# A minibinder for N-(5'-phosphoribosyl)anthranilate isomerase

The target is N-(5'-phosphoribosyl)anthranilate isomerase.

Target sequence: MLVKICGLGTAADVEVVAEAGADAMGVVLSGTSPRAVPVELARELVAAAAGALTTVLVVHDLPIDVAVDRAREIGVDVLQLHGYSEADARHAARELPRTWRAASVASGDAVGPHPAVGHLTVGAWGEEVLLLDSHVPGSGEPWDLALLGEPPRGRWLLAGGLSPDNVAAAVAAVRPWGVDVSSGVESTRGVKDHGRIREFVAAALGRSGEQGESGEQGKSGERR

Starting binder sequence: MMTPIERLYDLKRRLYAVMTAQANGDPEADAEAAEIEAEIAELPEEEQEEVKGFIKRNSKWLR

Structure prediction before any mutation:
Amino acid sequence: MLVKICGLGTAADVEVVAEAGADAMGVVLSGTSPRAVPVELARELVAAAAGALTTVLVVHDLPIDVAVDRAREIGVDVLQLHGYSEADARHAARELPRTWRAASVASGDAVGPHPAVGHLTVGAWGEEVLLLDSHVPGSGEPWDLALLGEPPRGRWLLAGGLSPDNVAAAVAAVRPWGVDVSSGVESTRGVKDHGRIREFVAAALGRSGEQGESGEQGKSGERR
Amino acid sequence: MMTPIERLYDLKRRLYAVMTAQANGDPEADAEAAEIEAEIAELPEEEQEEVKGFIKRNSKWLR
């Protein structure tokens, strides 16, 4: 199962994510995100992660041609698209080796049950991986997994409202190809909490109880 | 006409796709891989090394 930590901002973040045993890291290149970084820093973070992590450039509002150019300049493995049209997503998939696409399940645009086909099918717009974000933006609320309905077949990521406290149960319930977390492992908005990153990765991979018992000092305030 | 960077990324994209097809047992994938590898061999040495590095970094997820 793939574990992705998104919105990294420092070399220390990259080091912790790799040491914790995650599989992928995300760097945000956007004008409006508190997690956004300049291109120069994105290149440094991607270079620090190369060989240890799948590197993902996350874009929201750049023109698609600019996003493609930045992905090539930075040298990421993956371009991840949020809020792009089908035409833009297909364009990126023709220009880059790997593209991922985010889709919202519980947005104000959804009506009725989540369908198993259409724009929520993995690869529908040429992407390798579909990231399902069911969480209301900025709410901090966990997934209501009942809203997912029948999850897509293939490589999809469960995202939105995940944290160390809920990811093990979410994985058990829907068995995604992978998981993605951003705010659920932050101490404040845009600042990663390294202890929570380690807890998240351990919980997602089914190791938290065993590692906390066998000699590492779990620090989330637990005594026993 | 593709620029050099566009050609490099076209080859990366096609190579990743054909290696995914090989991992999935597509019977035509080996012949296509050979064609793409021949095109890569015509690139400058630095670009050949970049393609090799890309595949090595991404091979865990090729299935």

The structures and binding effects that follow may be plausible, but all are computed and none is measured.

## The binder's side chains around target Pro97

Our first variant is Lys12→Tyr, in the binder's first helix, where the lysine rests against the target's Pro97. The calculation disfavors it, and the starting design remains the running best. With tyrosine here, the binder can no longer be placed reliably on the target. Perhaps a broad, rigid ring does not fit where a flexible chain lies beside the proline.

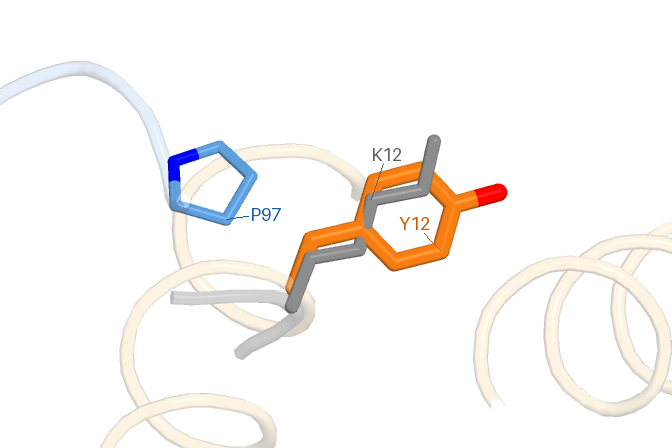
Lys12→Tyr beside target Pro97, with the old side chain in gray, the new one in orange and the target's residues in blue. Each close-up shows one of several predicted models, with close polar atoms joined by dashes; the description keeps to bonds found in a majority of the models.

One turn earlier in the helix, we have Tyr9→Ser. The tyrosine lies against the target's Arg72, Leu96 and Pro97 and hydrogen-bonds to the backbone of Arg72. This variant ranks worse. Serine keeps only a contact with Arg72, probably because it is too short to span the patch. Elsewhere, binder Trp61 gains packing against target Thr54 and Arg98, while binder Arg57 loses touch with target Gly51.

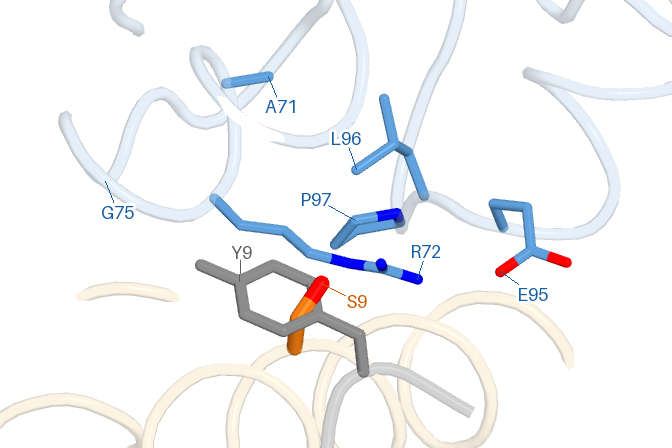
Tyr9→Ser, with target Arg72, Leu96 and Pro97 among the residues shown.

The binder's third helix also meets target Pro97, through Phe54, and the next change is Phe54→Ser. Predicted affinity falls sharply. The model finds no dependable arrangement for the complex. Aromatic rings sit well against proline, and a small polar side chain probably leaves that surface uncovered.

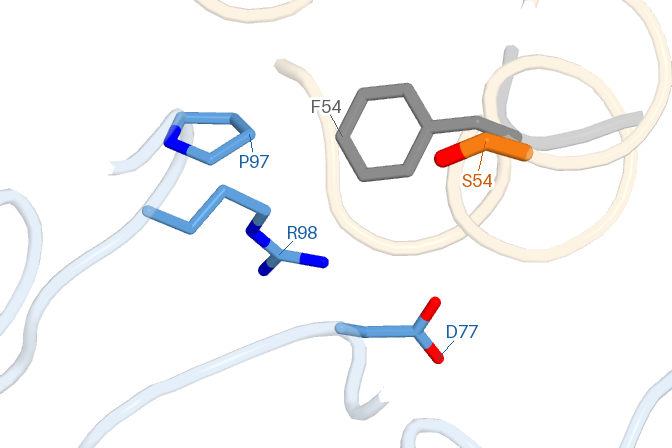
Phe54→Ser laid onto the earlier design's pose, near target Asp77, Pro97 and Arg98.

Now consider Tyr9→Asn, again replacing the binder ring that reaches from target Arg72 to Leu96 and Pro97. By the score, it is far inferior to the running best. The binder's position becomes uncertain. Asparagine can form hydrogen bonds, but it likely lacks the reach and nonpolar surface this patch needs.

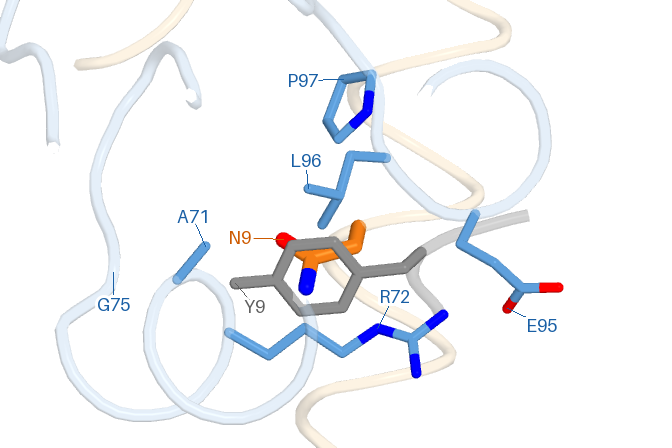
Tyr9→Asn, with target Arg72, Gly75, Leu96 and Pro97 nearby.

## The binder's tail and the helices facing target Arg72 and Arg98

Trp61→Val takes us to the loop at the binder's end. The tryptophan nestles against target Leu2, Asp23 and Trp177, hydrogen-bonds to Thr54, and has a backbone-mediated hydrogen bond with Arg155. The calculation strongly disfavors this change. No trustworthy binding mode emerges. Valine is hydrophobic too, but it has much less surface and no side-chain donor, so greasiness alone seems insufficient.

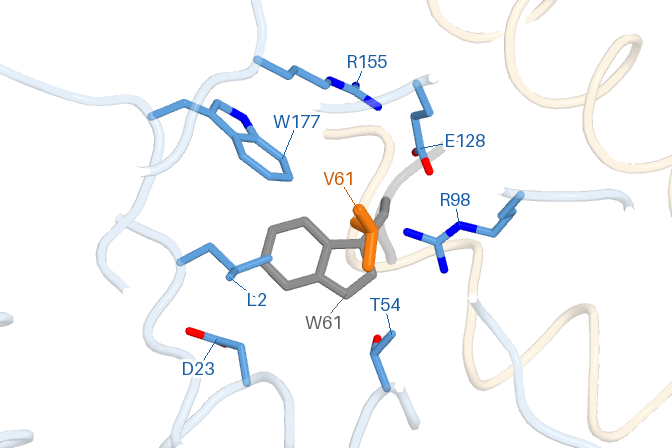
Trp61→Val among target Leu2, Asp23, Thr54, Arg155 and Trp177.

In the third helix, binder Asn58 hydrogen-bonds to target Asp77 and Arg98 and also leans on Arg98. With Asn58→Trp, predicted affinity decreases steeply, and the model cannot settle on a placement. A small amide can donate to an acid while accepting from an arginine. An indole cannot do both, and its bulk may crowd the site.

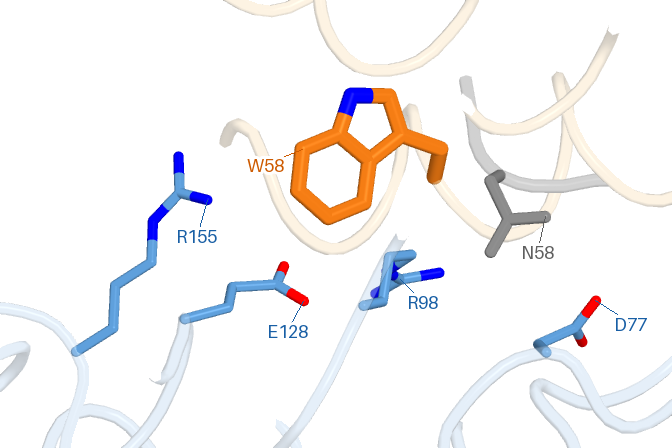
Asn58→Trp, shown with target Asp77, Arg98, Glu128 and Arg155.

What about Tyr9→Asp, which puts an acid in place of the binder's ring against target Arg72, Leu96 and Pro97? It ranks much worse. The predicted complex is too uncertain to read contacts from. A nearby arginine might seem to invite a negative charge, but aspartate is short and probably suits the leucine and proline poorly.

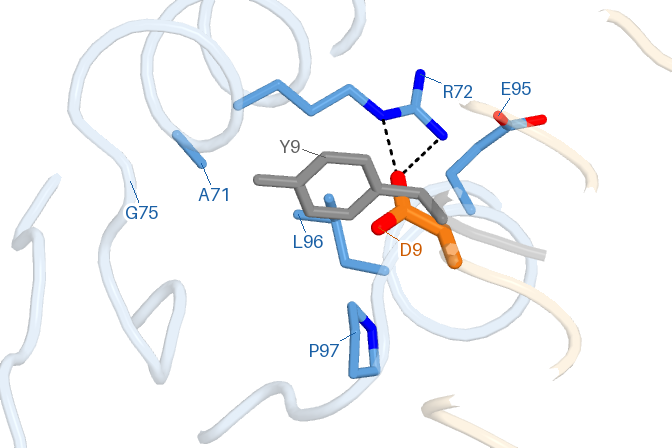
Tyr9→Asp, with target Arg72, Glu95, Leu96 and Pro97 in view.

Back in the tail, Lys60→Tyr replaces a binder lysine that forms a salt bridge with target Asp23. The result is a large fall in predicted affinity, with no reliable docking of the binder. Tyrosine has no positive charge to offer the aspartate, which suggests that this ion pair helps hold the tail down.

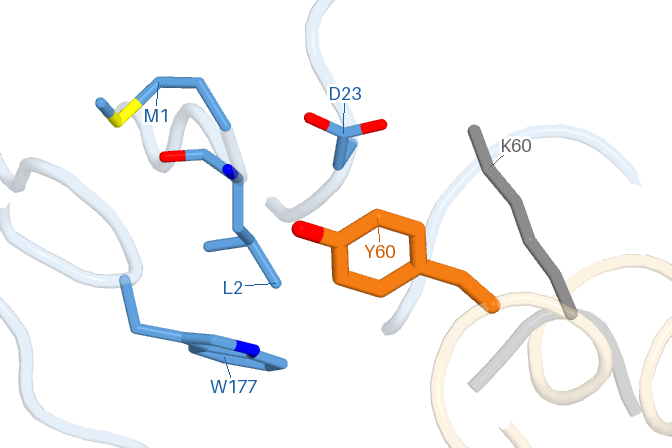
Lys60→Tyr near target Met1, Leu2, Asp23 and Trp177.

Next is Tyr16→Asn, in the first helix. The tyrosine both lies against and hydrogen-bonds to target Arg98 and Glu128. This variant is heavily disfavored by the calculation. Where the binder would sit is left unresolved. Tyrosine offers a flat face with a hydroxyl at its far end, and the shorter asparagine presumably cannot supply the same packing or reach.

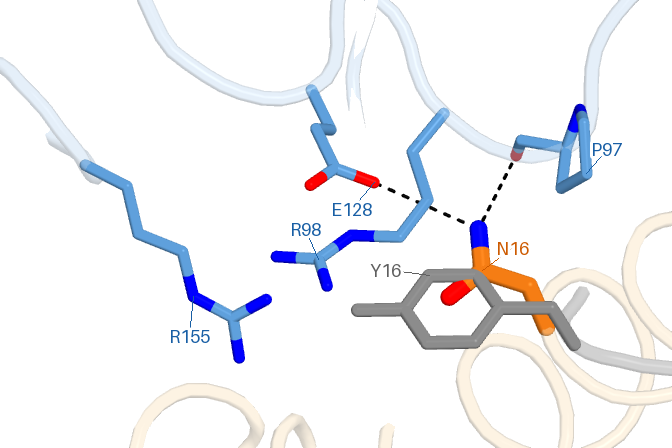
Tyr16→Asn beside target Pro97, Arg98, Glu128 and Arg155.

Phe54→Gln exchanges the binder's ring against target Pro97 for a flexible polar chain. The variant is far inferior by the score, and the starting design is still the running best. Again the model yields no credible complex. Since glutamine is longer than serine and fares badly too, the likely need is for a nonpolar face rather than length alone.

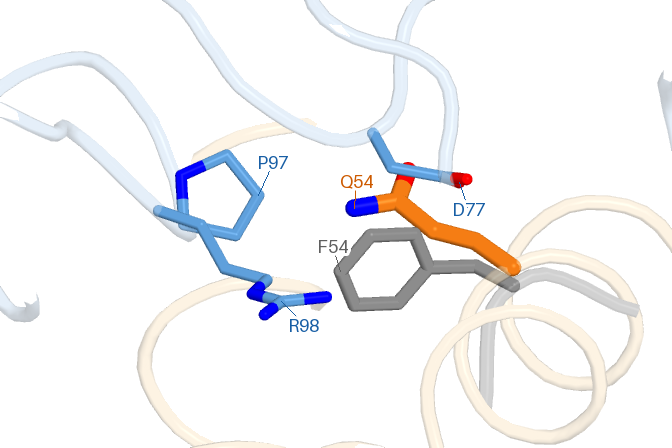
Phe54→Gln laid onto the earlier design's pose, with target Asp77, Pro97 and Arg98.

## Around target Arg72 and Asp77

Near the start of the first helix, binder Ile5 touches target Arg72, and the change is Ile5→Arg. Predicted affinity rises substantially, and this variant becomes the running best. Arg5 keeps the contact and adds a hydrogen bond to the backbone of Arg72. Its neighbor, binder Glu6, now lies against Arg72 and forms a salt bridge with it, although it also comes close to the like charge of target Asp69.

Bringing two arginines together may look unpromising. But the new hydrogen bond goes to the target's main chain, and Glu6 supplies a countercharge. The gain plausibly comes from this whole arrangement.

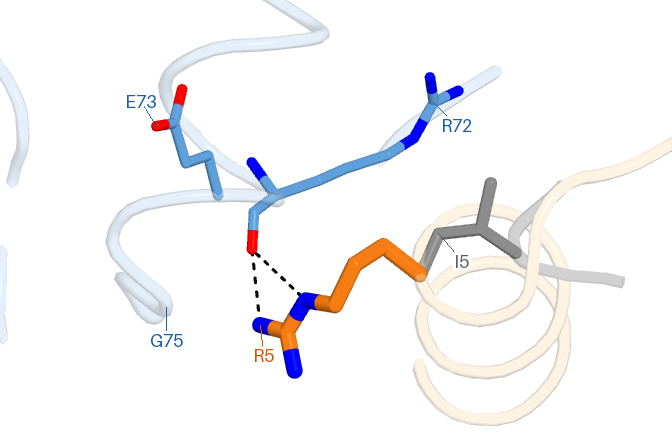
Ile5→Arg next to target Arg72, Glu73 and Gly75.

With Arg5 carried forward, we revisit Tyr9→Ser. In this background the tyrosine contacts target Arg72, Gly75, Leu96 and Pro97 and hydrogen-bonds to the backbones of Gly75 and Val76. The variant ranks worse than the running best. Serine again touches only Arg72, and binder Arg5 loses its packing against that residue. The ring therefore seems to matter in both backgrounds, though the contacts do not explain why serine costs less than asparagine or aspartate did.

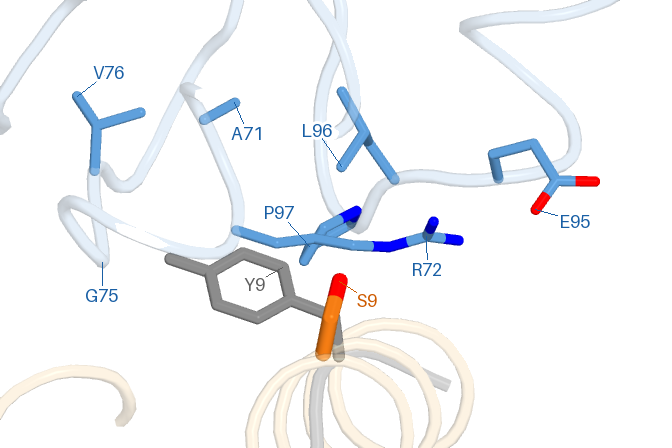
Tyr9→Ser in the Arg5 background, with target Arg72, Gly75, Val76, Leu96 and Pro97.

In the third helix, Arg57→Tyr replaces a binder arginine that touches target Gly51 and makes a salt bridge with Asp77. The calculation disfavors it by a wide margin. The binder has no well-defined position afterward. As at Lys60, a neutral ring replaces the partner of a target aspartate, and the lost charge pairing is a likely cause.

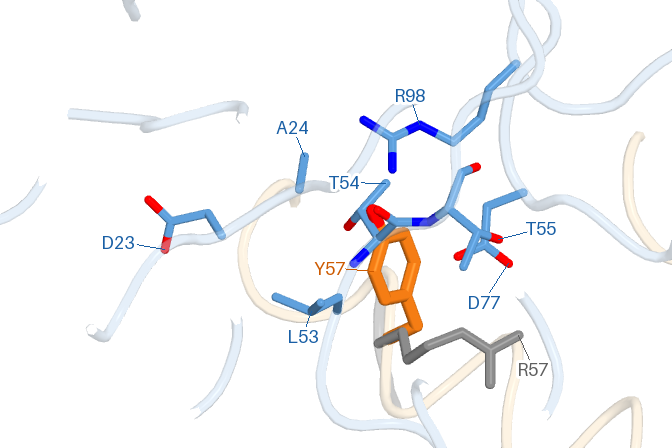
Arg57→Tyr laid onto the earlier design's pose, near target Leu53, Thr54 and Asp77.

Glu6→His changes the binder glutamate that lies against target Arg72 and pairs with its charge, while sitting near the acidic Asp69. Predicted affinity decreases greatly. Histidine still touches Arg72 and hydrogen-bonds to it, but the salt bridge is gone, and binder Asn58 loses its packing against target Asp77. The attraction to Arg72 appears to be worth more than any relief from repulsion by Asp69.

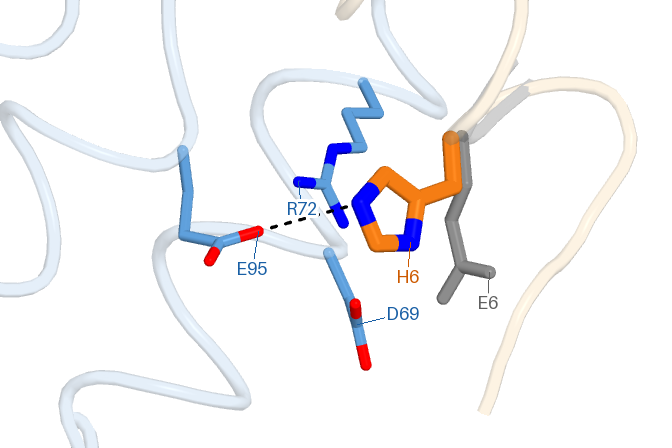
Glu6→His with target Asp69, Arg72 and Glu95.

Next door, Arg5→His replaces the binder arginine that rests on target Arg72 and bonds to its backbone. This one ranks far worse, so arginine stays. The model gives no dependable placement for the variant. Histidine is shorter and mostly uncharged, and it may be unable to reach the backbone as arginine does.

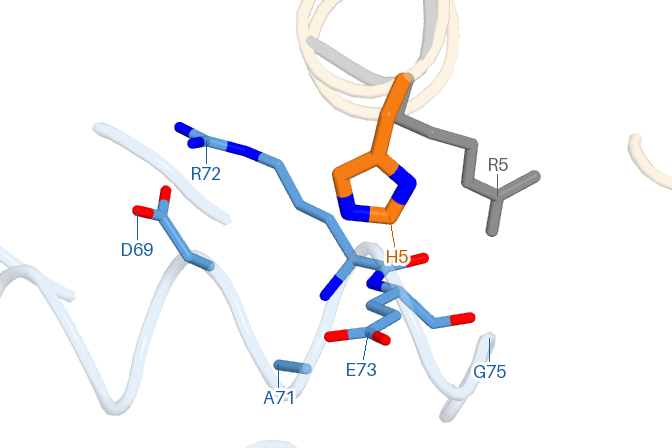
Arg5→His laid onto the earlier design's pose, with target Ala71, Arg72, Glu73 and Gly75.

## The target's stretch from Arg94 to Pro97

We return to the binder lysine that lies against target Pro97, this time with Lys12→Leu. The variant is superior by the score and takes over as the running best. Leucine touches the same proline, so no new partner accounts for the gain. A compact nonpolar side chain that favors helices may suit this spot better than either charged lysine or bulky tyrosine.

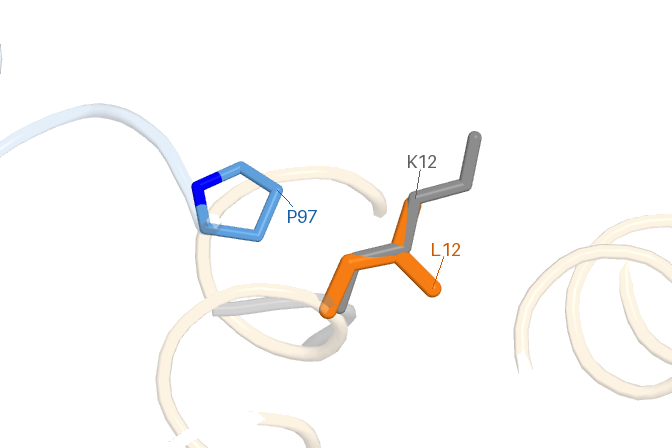
Lys12→Leu against target Pro97.

On the design carrying Arg5 and Leu12, the next change is Arg13→Lys. The arginine hydrogen-bonds to the backbone of target Arg94 and lies along Arg94, Glu95, Leu96 and Pro97. Predicted affinity increases, and the lysine is kept. It preserves the backbone hydrogen bond and the contacts with Leu96 and Pro97, but gives up the packing against Arg94 and Glu95. Elsewhere, binder Arg57 gains a contact with target Leu53. The slimmer side chain may let the binder seat more comfortably, but the contacts alone do not clearly explain the improvement.

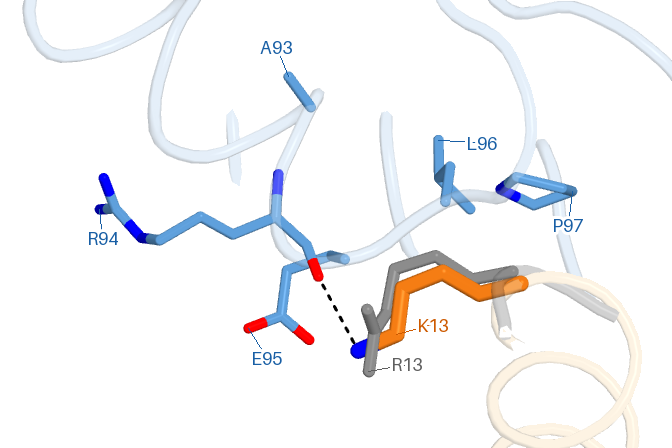
Arg13→Lys alongside target Arg94, Glu95, Leu96 and Pro97.

## What the target asks of a binder

The best design overall carries Ile5→Arg, Lys12→Leu and Arg13→Lys. It ranks far better than the starting design, and its interface is predicted with confidence.

Final binder sequence: MMTPRERLYDLLKRLYAVMTAQANGDPEADAEAAEIEAEIAELPEEEQEEVKGFIKRNSKWLR

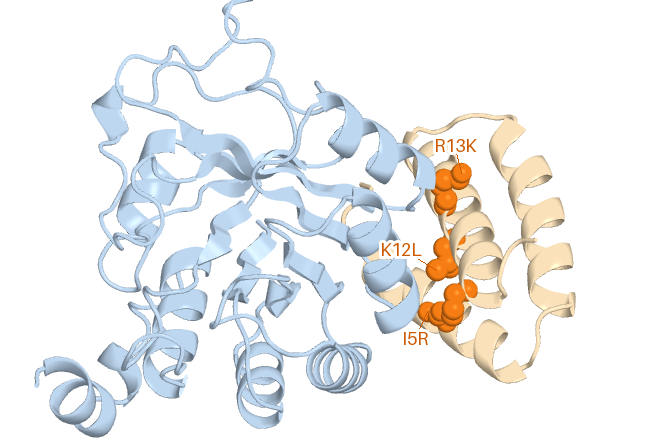
The final complex, with the target in pale blue, the binder in pale orange and the side chains that differ from the start as orange spheres.

The predictions favor a largely nonpolar cover over target Pro97, supplied by binder Tyr9, Leu12, Tyr16 and Phe54, with the chain of Lys13 alongside. Positions 9, 16 and 54 do better with their aromatic rings than with any polar replacement tested, while position 12 prefers leucine to lysine or tyrosine. The tyrosines also form hydrogen bonds, Tyr9 to the backbone of target Val76 and Tyr16 to target Arg98 and Glu128.

Around that center, the calculation favors well-matched polar partners. Binder Arg5 reaches the backbone of target Arg72, and binder Glu6 pairs with its charge. Binder Lys13 bonds to the backbone of target Arg94. The target's Asp77 and Asp23 take positive partners in binder Arg57 and Lys60, and the small amide of binder Asn58 links target Asp77 and Arg98. In the tail, the large ring of binder Trp61 covers target Met1, Leu2, Asp23 and Trp177.

The changes to avoid, according to these predictions, are shrinking the interface aromatics or trading them for polar chains, putting bulky rings at positions 12 or 58, and replacing the charged side chains at 5, 6, 57 and 60 with neutral rings.